Designing a nanobody against a DUF4352 domain-containing protein

The target was a DUF4352 domain-containing protein from Eubacteriales, possibly a single domain of the full protein. The binding site lay mostly on its strands, with a few loop residues alongside.

Target sequence: MLEKVGFELGEKKYVCISVRSTNGKPFDVTSAKYVLRNGEQEENLGTCEIMQKSDTETLLSALIQPMIKGGSYTLEFTYEIPPEILKHEVRIYVS

Starting nanobody: QVQLQESGGGLVQPGGSLRLSCAASGTNLGKHLVGWYRQAPGKERELVASIFSAGATDYAESVEGRFTISRDNVKNTLYLQMNSLKPEDTAMYYCRDLSTKSWGQGTQVTVSS

Folding the sequences together gives this model.
């Protein structure tokens, strides 16, 4: 199932993803950023807030306000757990 | 230099309430991801409540509905209102500015009859 998050046009709210350790080992997210795209157009980008809940769970957050109703939005997270650079994509729909 | 100073801890009976405060200097809590952690003896430090930069709040499941995090941007102070306290809430409570990765010294909360 593709992950989707809904907005009403004009809403400004956080979209969060949870990063969890798969083997119980502690990890640290050293940087995280997001890009909100409508089709190929980058509408908004920025640095995620990194909320370490425990040694094995961290939330990454993007505060977004999509401006086009019915657009073809994707929200891409890029984050580092050195030496790895990881990506996760969320679909955004605006009604 | 970031300094975070907690206060308001103490001994309280089960069902009681406490309000923790965290006064900050050298940082702007109103623009940062900030939160309260706790550590009970023999356990890991865990996040119990937080405020994102834009003001949205998040709570651990074990405290939701009983604890309320807030901040006063004029006083540069973070609060934790703790209601319906249980013995399981006994811990050292720490203020943290997660944006700067800064910790306070902690304040002890003990819930006991």
């Amino acid at each position: 199932m593709l992950e989707k998050v809904g907005f009403e046009l004009g809403e400004k709210k956080y979209v969060c993803i949870s990063v969890r350790s798969t083997n119980g080992k502690p990890f640290d997210v050293t940087s995280a950023k997001y890009v909100l795209r409508n089709g190929e157009q980058e509408e908004n980008l920025g640095t995620c807030e990194i909320m370490q809940k425990s040694d094995t769970e961290t939330l990454l957050s993007a505060l977004i306000q999509p401006m086009i109703k019915g657009g073809s939005y994707t929200l891409e997270f890029t984050y580092e757990i050195p030496p790895e650079i990881l990506k996760h994509e969320v679909r955004i729909y605006v009604s | 230099q970031v300094q975070l100073q907690e206060s308001g801890g103490g001994l309280v009976q089960p069902g009681g309430s406490l309000r923790l405060s965290c006064a900050a200097s050298g940082t702007n809590l109103g623009k940062h991801l900030v939160g309260w952690y706790r550590q009970a003896p023999g356990k890991e430090r865990e996040l119990v409540a937080s405020i994102f930069s834009a003001g949205a709040t998040d709570y651990a499941e074990s405290v939701e509905g009983r604890f309320t995090i807030s901040r006063d941007n004029v006083k540069n102070t973070l609060y934790l209102q703790m209601n319906s306290l249980k013995p399981e809430d006994t811990a050292m409570y720490y203020c943290r500015d997660l944006s700067t990765k800064s910790w306070g010294q902690g304040t002890q909360v003990t819930v006991s009859s």

All structures and outcomes described here were computed, and none was measured in an experiment. Numbering is sequential along each chain and follows no antibody scheme.

In the starting complex, binder Leu33 in CDR1, Leu47 in the framework, Phe52 and Asp58 in CDR2, and Leu98 in CDR3 gathered around target Met51. CDR2 also met target Tyr14 and Glu49. Each design was made from, and compared with, the best so far, called the reference, which was initially the starting nanobody.

1. With L33I+S53D, predicted affinity fell sharply. Binder Leu33 had rested against target Met51, and binder Ser53 had hydrogen-bonded to target Glu49 through both side chain and backbone. The variant could not be placed reliably. An aspartate might repel Glu49, but the effects of the two replacements could not be separated.

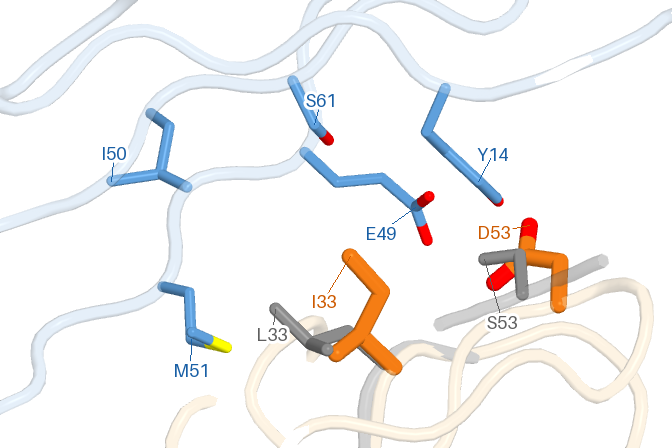
L33I+S53D overlaid on the reference pose near target Tyr14, Glu49 and Met51, with old side chains gray, new ones orange and target residues blue. In every panel, a dashed line is a polar contact in that particular model; some don't hold up in repeat predictions, and the text doesn't count them.

2. D58H raised predicted affinity and became part of the reference. Binder Asp58 had packed against target Met51 and formed a salt bridge with target Lys53; histidine kept only the packing. The contacts alone did not explain the gain, though a largely neutral ring may suit the nonpolar methionine better than a carboxylate does.

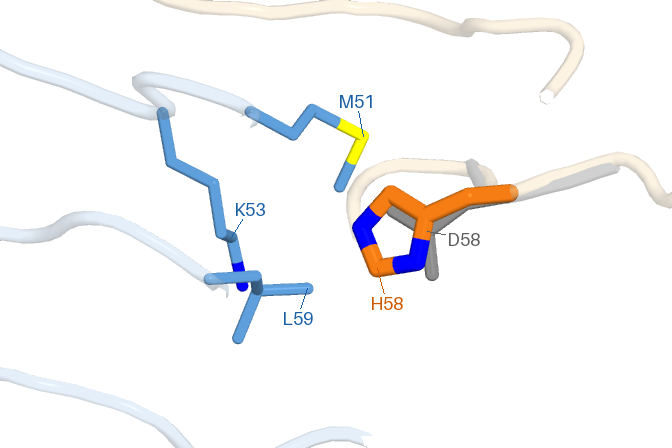
D58H beside target Met51, Lys53 and Leu59.

3. L98I left predicted affinity about the same and was not kept. In CDR3, leucine had lain against target Met51, whereas isoleucine only grazed target Ile50 and Met51. The position seemed to tolerate a differently shaped hydrophobic side chain of equal size.

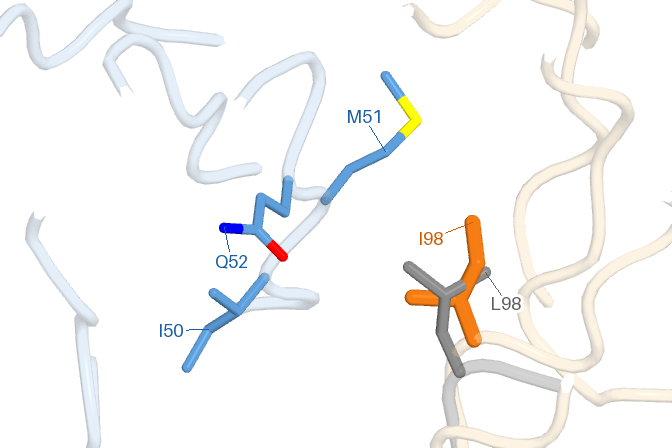
L98I beside target Ile50, Met51 and Gln52.

4. The S50R+R96Q design was expected to be a much weaker binder. Binder Ser50 in CDR2 had just brushed target Met51, as binder Arg96 in CDR3 had target Gln52. No dependable binding arrangement emerged. Arginine may have been too large and charged to sit beside Met51, although losing Arg96 could also have mattered.

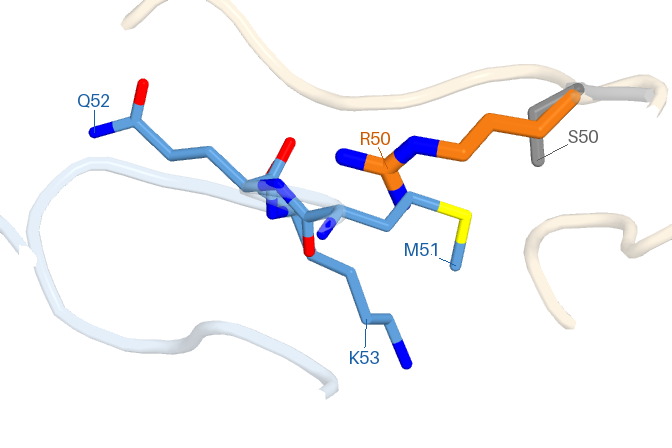
S50R overlaid on the reference pose near target Met51, Gln52 and Lys53.

5. S53A+H58M brought a steep fall in predicted affinity. Alanine removed the hydroxyl that binder Ser53 had offered target Glu49, while methionine replaced the histidine lying against target Met51. The modelled complex was too uncertain to show new contacts, and neither replacement could be blamed alone.

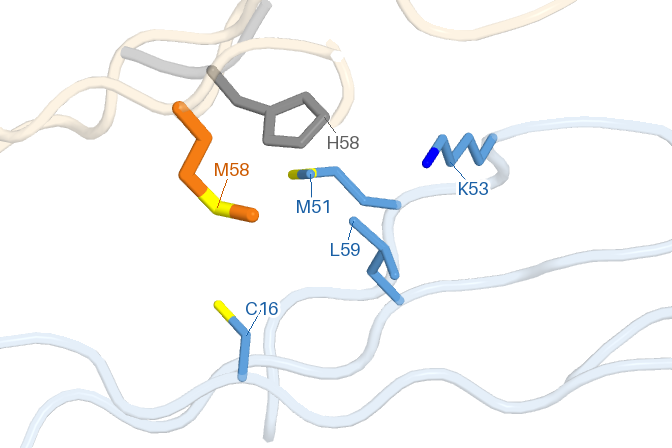
H58M beside target Met51, Lys53 and Leu59.

6. Predicted affinity fell far below the reference with F52L+S53R. Binder Phe52 had spanned target Tyr14, Glu49, Met51 and Ser61, next to the serine that bonded to Glu49. Leucine might cover that patch less fully, and arginine might crowd it, but no trustworthy placement was available to check either idea.

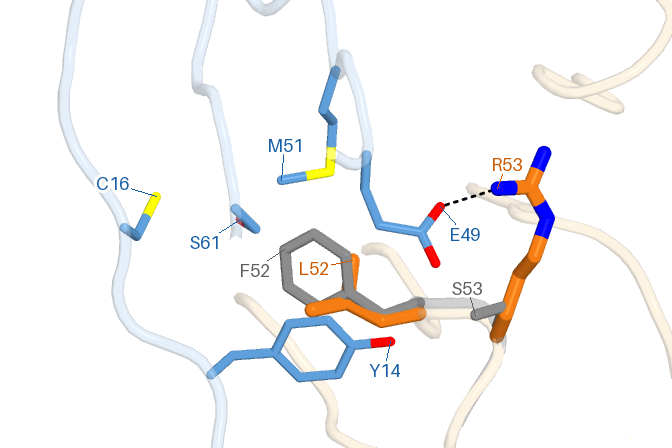
F52L+S53R among target Tyr14, Glu49, Met51 and Ser61.

7. S53G alone lowered predicted affinity greatly, leaving the nanobody's placement unresolved. Glycine cannot make the side-chain hydrogen bond that binder Ser53 had made to target Glu49, and it may also loosen CDR2. The serine side chain therefore appeared important in itself.

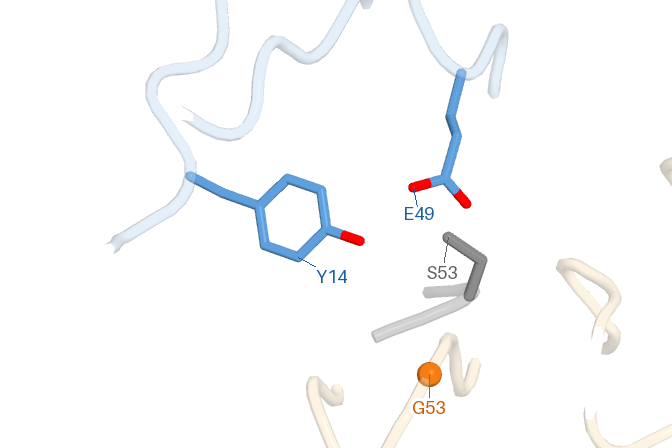
S53G overlaid on the reference pose near target Tyr14 and Glu49.

8. S50K+L98V was expected to give a far weaker binder, and no convincing complex was found. Both binder positions had adjoined target Met51, Ser50 lightly and Leu98 more closely. Lysine's length and charge, valine's shorter reach, or both could have disturbed packing there.

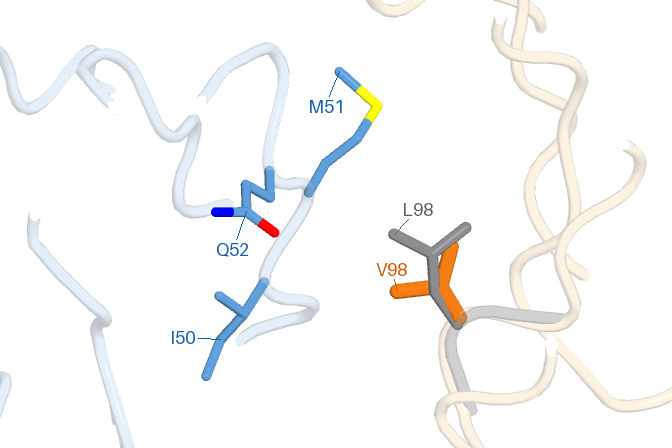
L98V overlaid on the reference pose near target Ile50, Met51 and Gln52.

9. With S53D by itself, predicted affinity fell heavily and the binding geometry became uncertain. A carboxylate replaced the hydroxyl that had bonded to target Glu49, plausibly turning attraction into repulsion. This replacement could have sufficed for the loss in design 1.

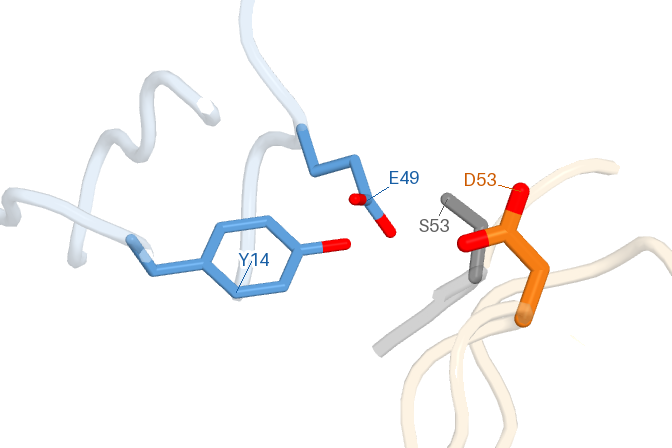
S53D overlaid on the reference pose near target Tyr14 and Glu49.

10. A54I+H58Y caused a large fall in predicted affinity. Binder Ala54 had nestled against target Tyr14 and bonded to it through the backbone, while binder His58 had contacted target Met51. Either larger side chain might have fitted poorly, but the new contacts could not be established.

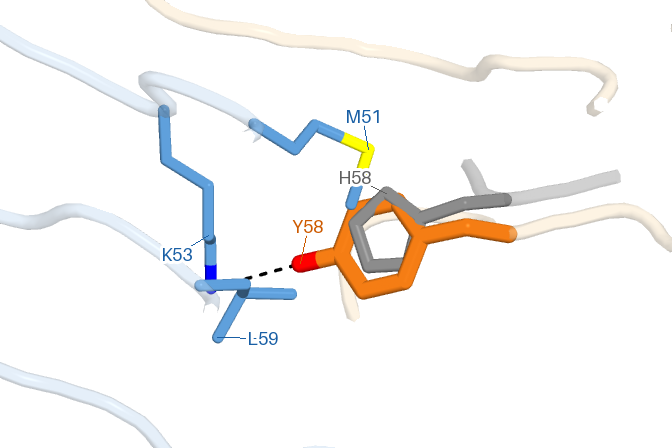
H58Y beside target Met51, Lys53 and Leu59.

11. The S53R design was expected to be a much weaker binder. Arginine kept the backbone hydrogen bond to target Glu49 and traded serine's side-chain bond for packing and a salt bridge; binder Phe52 also reached target Cys16. These seemingly favorable contacts did not explain the loss. Perhaps a long, flexible side chain could not substitute for a compact hydroxyl.

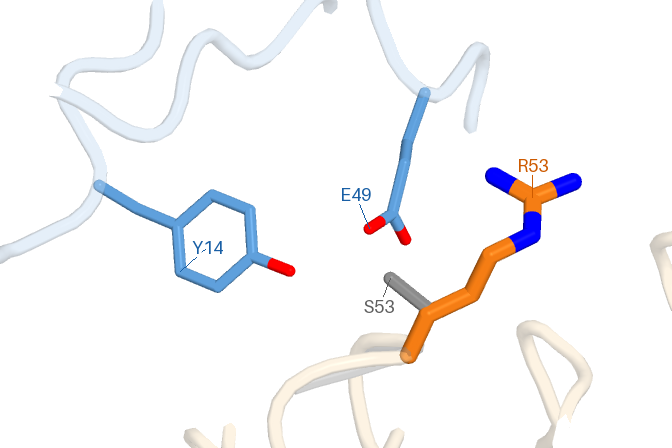
S53R beside target Tyr14 and Glu49.

12. Predicted affinity rose with S53T+L98I, and both replacements entered the reference. Binder Thr53 preserved both hydrogen bonds to target Glu49, packed against it, and added a hydrogen bond to target Tyr14. Binder Ile98 only skimmed target Ile50 and Met51. Since L98I alone had made little difference, the gain probably came from threonine, which keeps the hydroxyl and adds a methyl group.

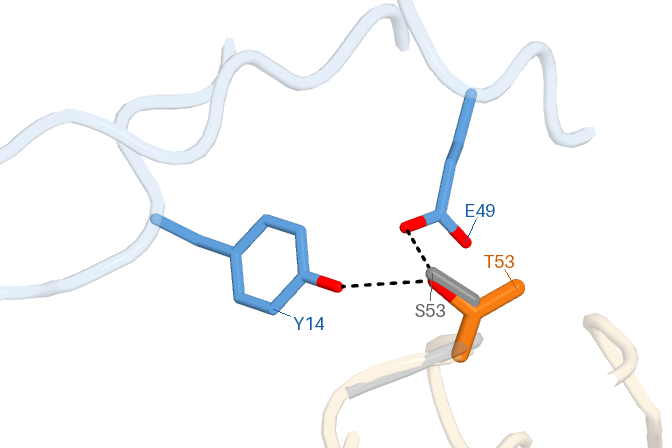
S53T beside target Tyr14 and Glu49.

13. After I98N, predicted affinity fell sharply. Isoleucine's light touch on target Ile50 and Met51 gave way to no lasting contact, and binder His58 also lost its packing against Met51. Even a glancing hydrophobic residue may have supported this cluster in a way that a polar amide could not.

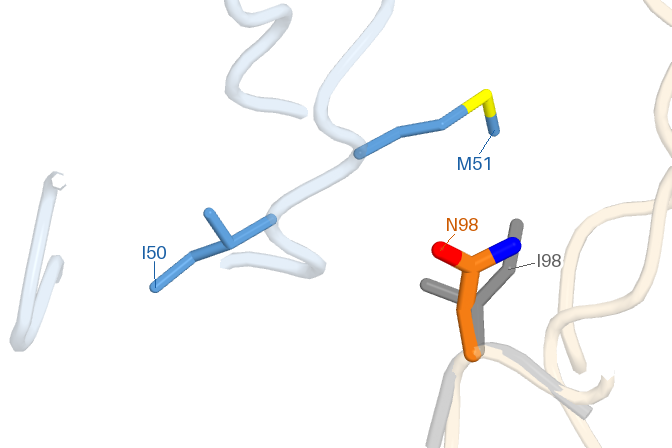
I98N beside target Ile50 and Met51.

14. S50A+A56P was expected to make a stronger binder, and this design became the reference. Binder Ala50 packed against target Met51, which serine had scarcely reached, and binder Pro56 retained alanine's contact with target Tyr14. A nonpolar methyl by the methionine or a stiffer CDR2 could have helped; neither replacement was tested alone.

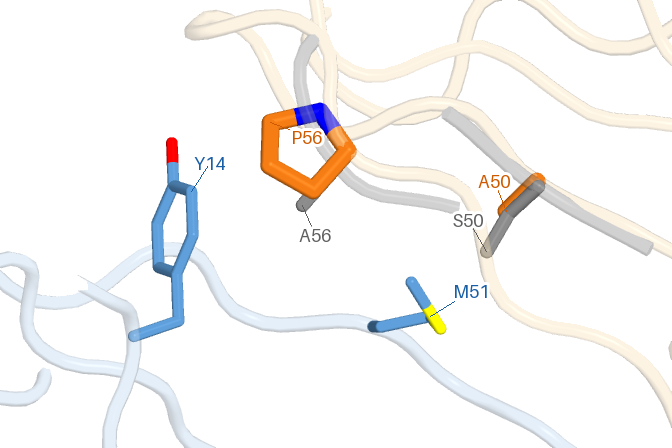
S50A+A56P beside target Tyr14 and Met51.

15. A50E lowered predicted affinity drastically and yielded no reliable complex. Binder Ala50 had sat against target Met51, where glutamate would probably force both bulk and charge into a nonpolar contact. This agreed with the earlier paired designs carrying arginine or lysine here.

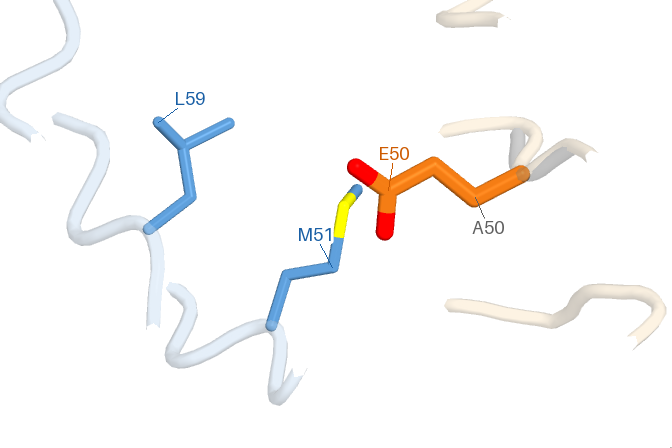
A50E overlaid on the reference pose near target Met51 and Leu59.

16. With L33E+F52Y, predicted affinity fell steeply. Binder Glu33 still touched target Met51 but brought a negative charge near target Glu49. Binder Tyr52 kept phenylalanine's contacts and added a hydrogen bond to target Ser61, while binder Thr53 lost its bond to target Tyr14 and its packing against Glu49. Charge repulsion or a shifted CDR2 could have been responsible.

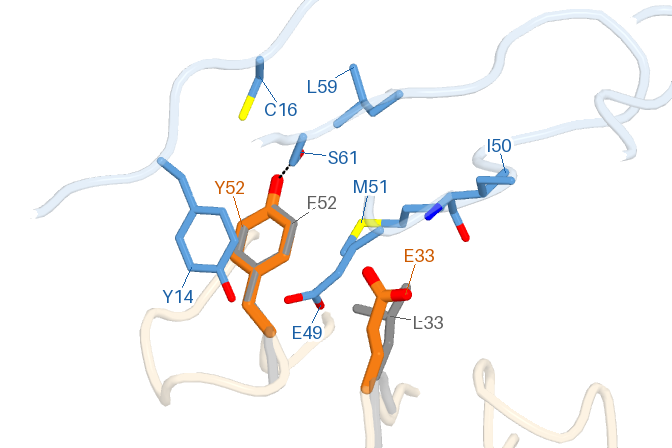
L33E+F52Y among target Tyr14, Glu49, Met51 and Ser61.

17. The L33F+F52Y design was expected to be a far weaker binder. Binder Phe33 reached target Glu49 as well as Met51, but binder Tyr52, again bonded to target Ser61, lost both. Binder Ala50 parted from Met51, and Thr53 lost the same contacts as in design 16. The shared tyrosine was a plausible cause, though never isolated.

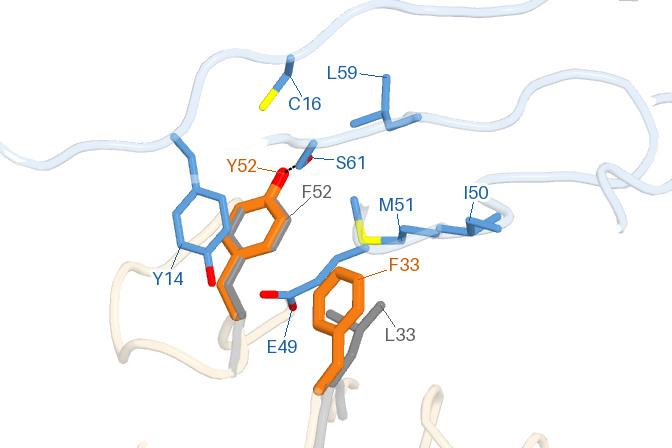
L33F+F52Y among target Tyr14, Glu49, Met51 and Ser61.

18. A54L+I98L sent predicted affinity far lower. Binder Ile98 by now packed against target Met51, and leucine did likewise. Binder Leu54, however, contacted target Leu63 and gave up alanine's packing and backbone bond with target Tyr14, while binder Thr53 lost its Tyr14 bond and its packing against target Glu49. Given design 3, A54L was the likelier cause.

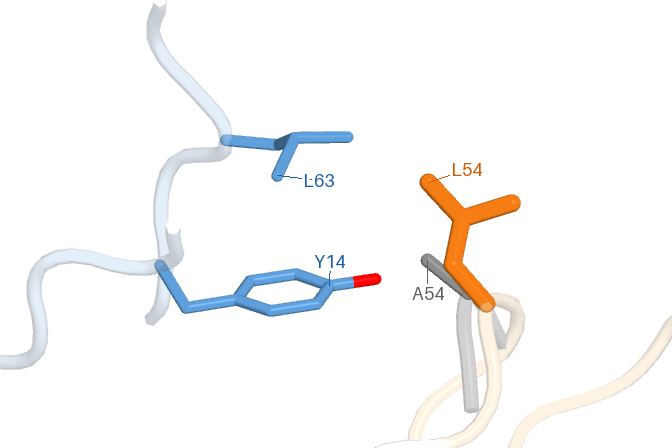
A54L beside target Tyr14 and Leu63.

19. Predicted affinity fell greatly with L33M+A54K. Binder Met33 kept contact with target Met51 and added Glu49. Binder Lys54 left target Tyr14 for Leu63, and binder Thr53 lost its Tyr14 bond. New hydrogen bonds from framework Glu44 to target Ser54 and Thr56 did not compensate. Bulk at binder position 54 again seemed harmful, though Met33 may have contributed.

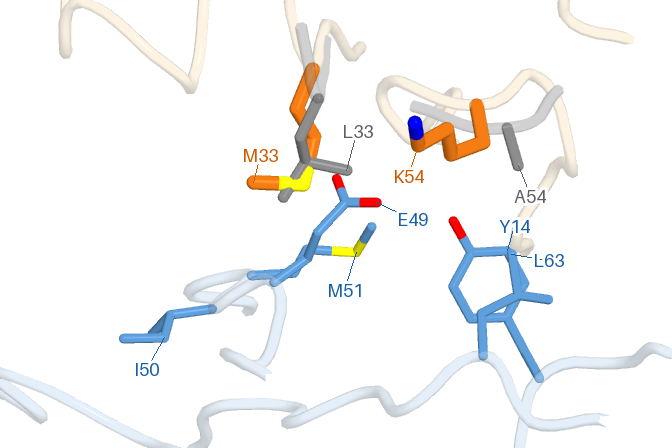
L33M+A54K among target Tyr14, Glu49, Met51 and Leu63.

The best overall was design 14, carrying S50A+S53T+A56P+D58H+L98I. It was expected to be a much stronger binder than the starting nanobody, and its interface was modelled with confidence.

Final nanobody: QVQLQESGGGLVQPGGSLRLSCAASGTNLGKHLVGWYRQAPGKERELVAAIFTAGPTHYAESVEGRFTISRDNVKNTLYLQMNSLKPEDTAMYYCRDISTKSWGQGTQVTVSS

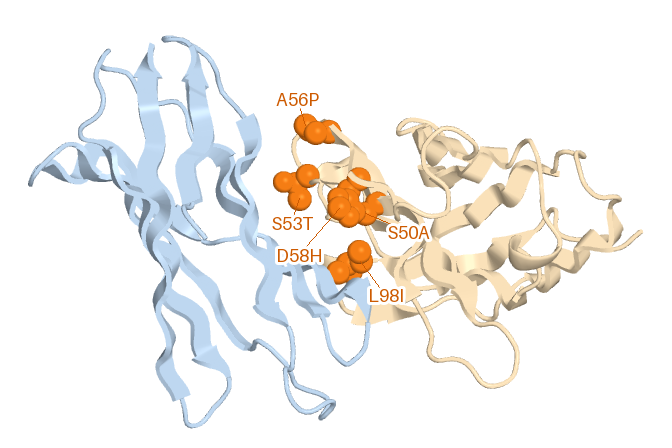
The whole final complex, with the target pale blue, the binder pale orange and side chains that differ from the start as orange spheres.

Around target Met51, the predictions favored a mostly nonpolar enclosure made of binder Leu33, Leu47, a small Ala50, an aromatic Phe52, histidine over aspartate at 58, and leucine or isoleucine at 98. At target Tyr14 and Glu49, they favored a compact CDR2 with a small hydroxyl side chain at 53, preferably threonine, alanine at 54, and proline at 56, tested only together with Ala50. Framework Tyr37 and Leu47, never varied, hydrogen-bonded to the backbone of target Gln52 and Lys53, respectively.

The predictions disfavored glycine, aspartate or arginine at binder position 53, large charged residues at 50, and asparagine at 98. Paired replacements also cautioned against enlarging Ala54 or replacing Leu33 or Phe52. Preserving the close fit at both patches was favored over simply adding a salt bridge or hydrogen bond.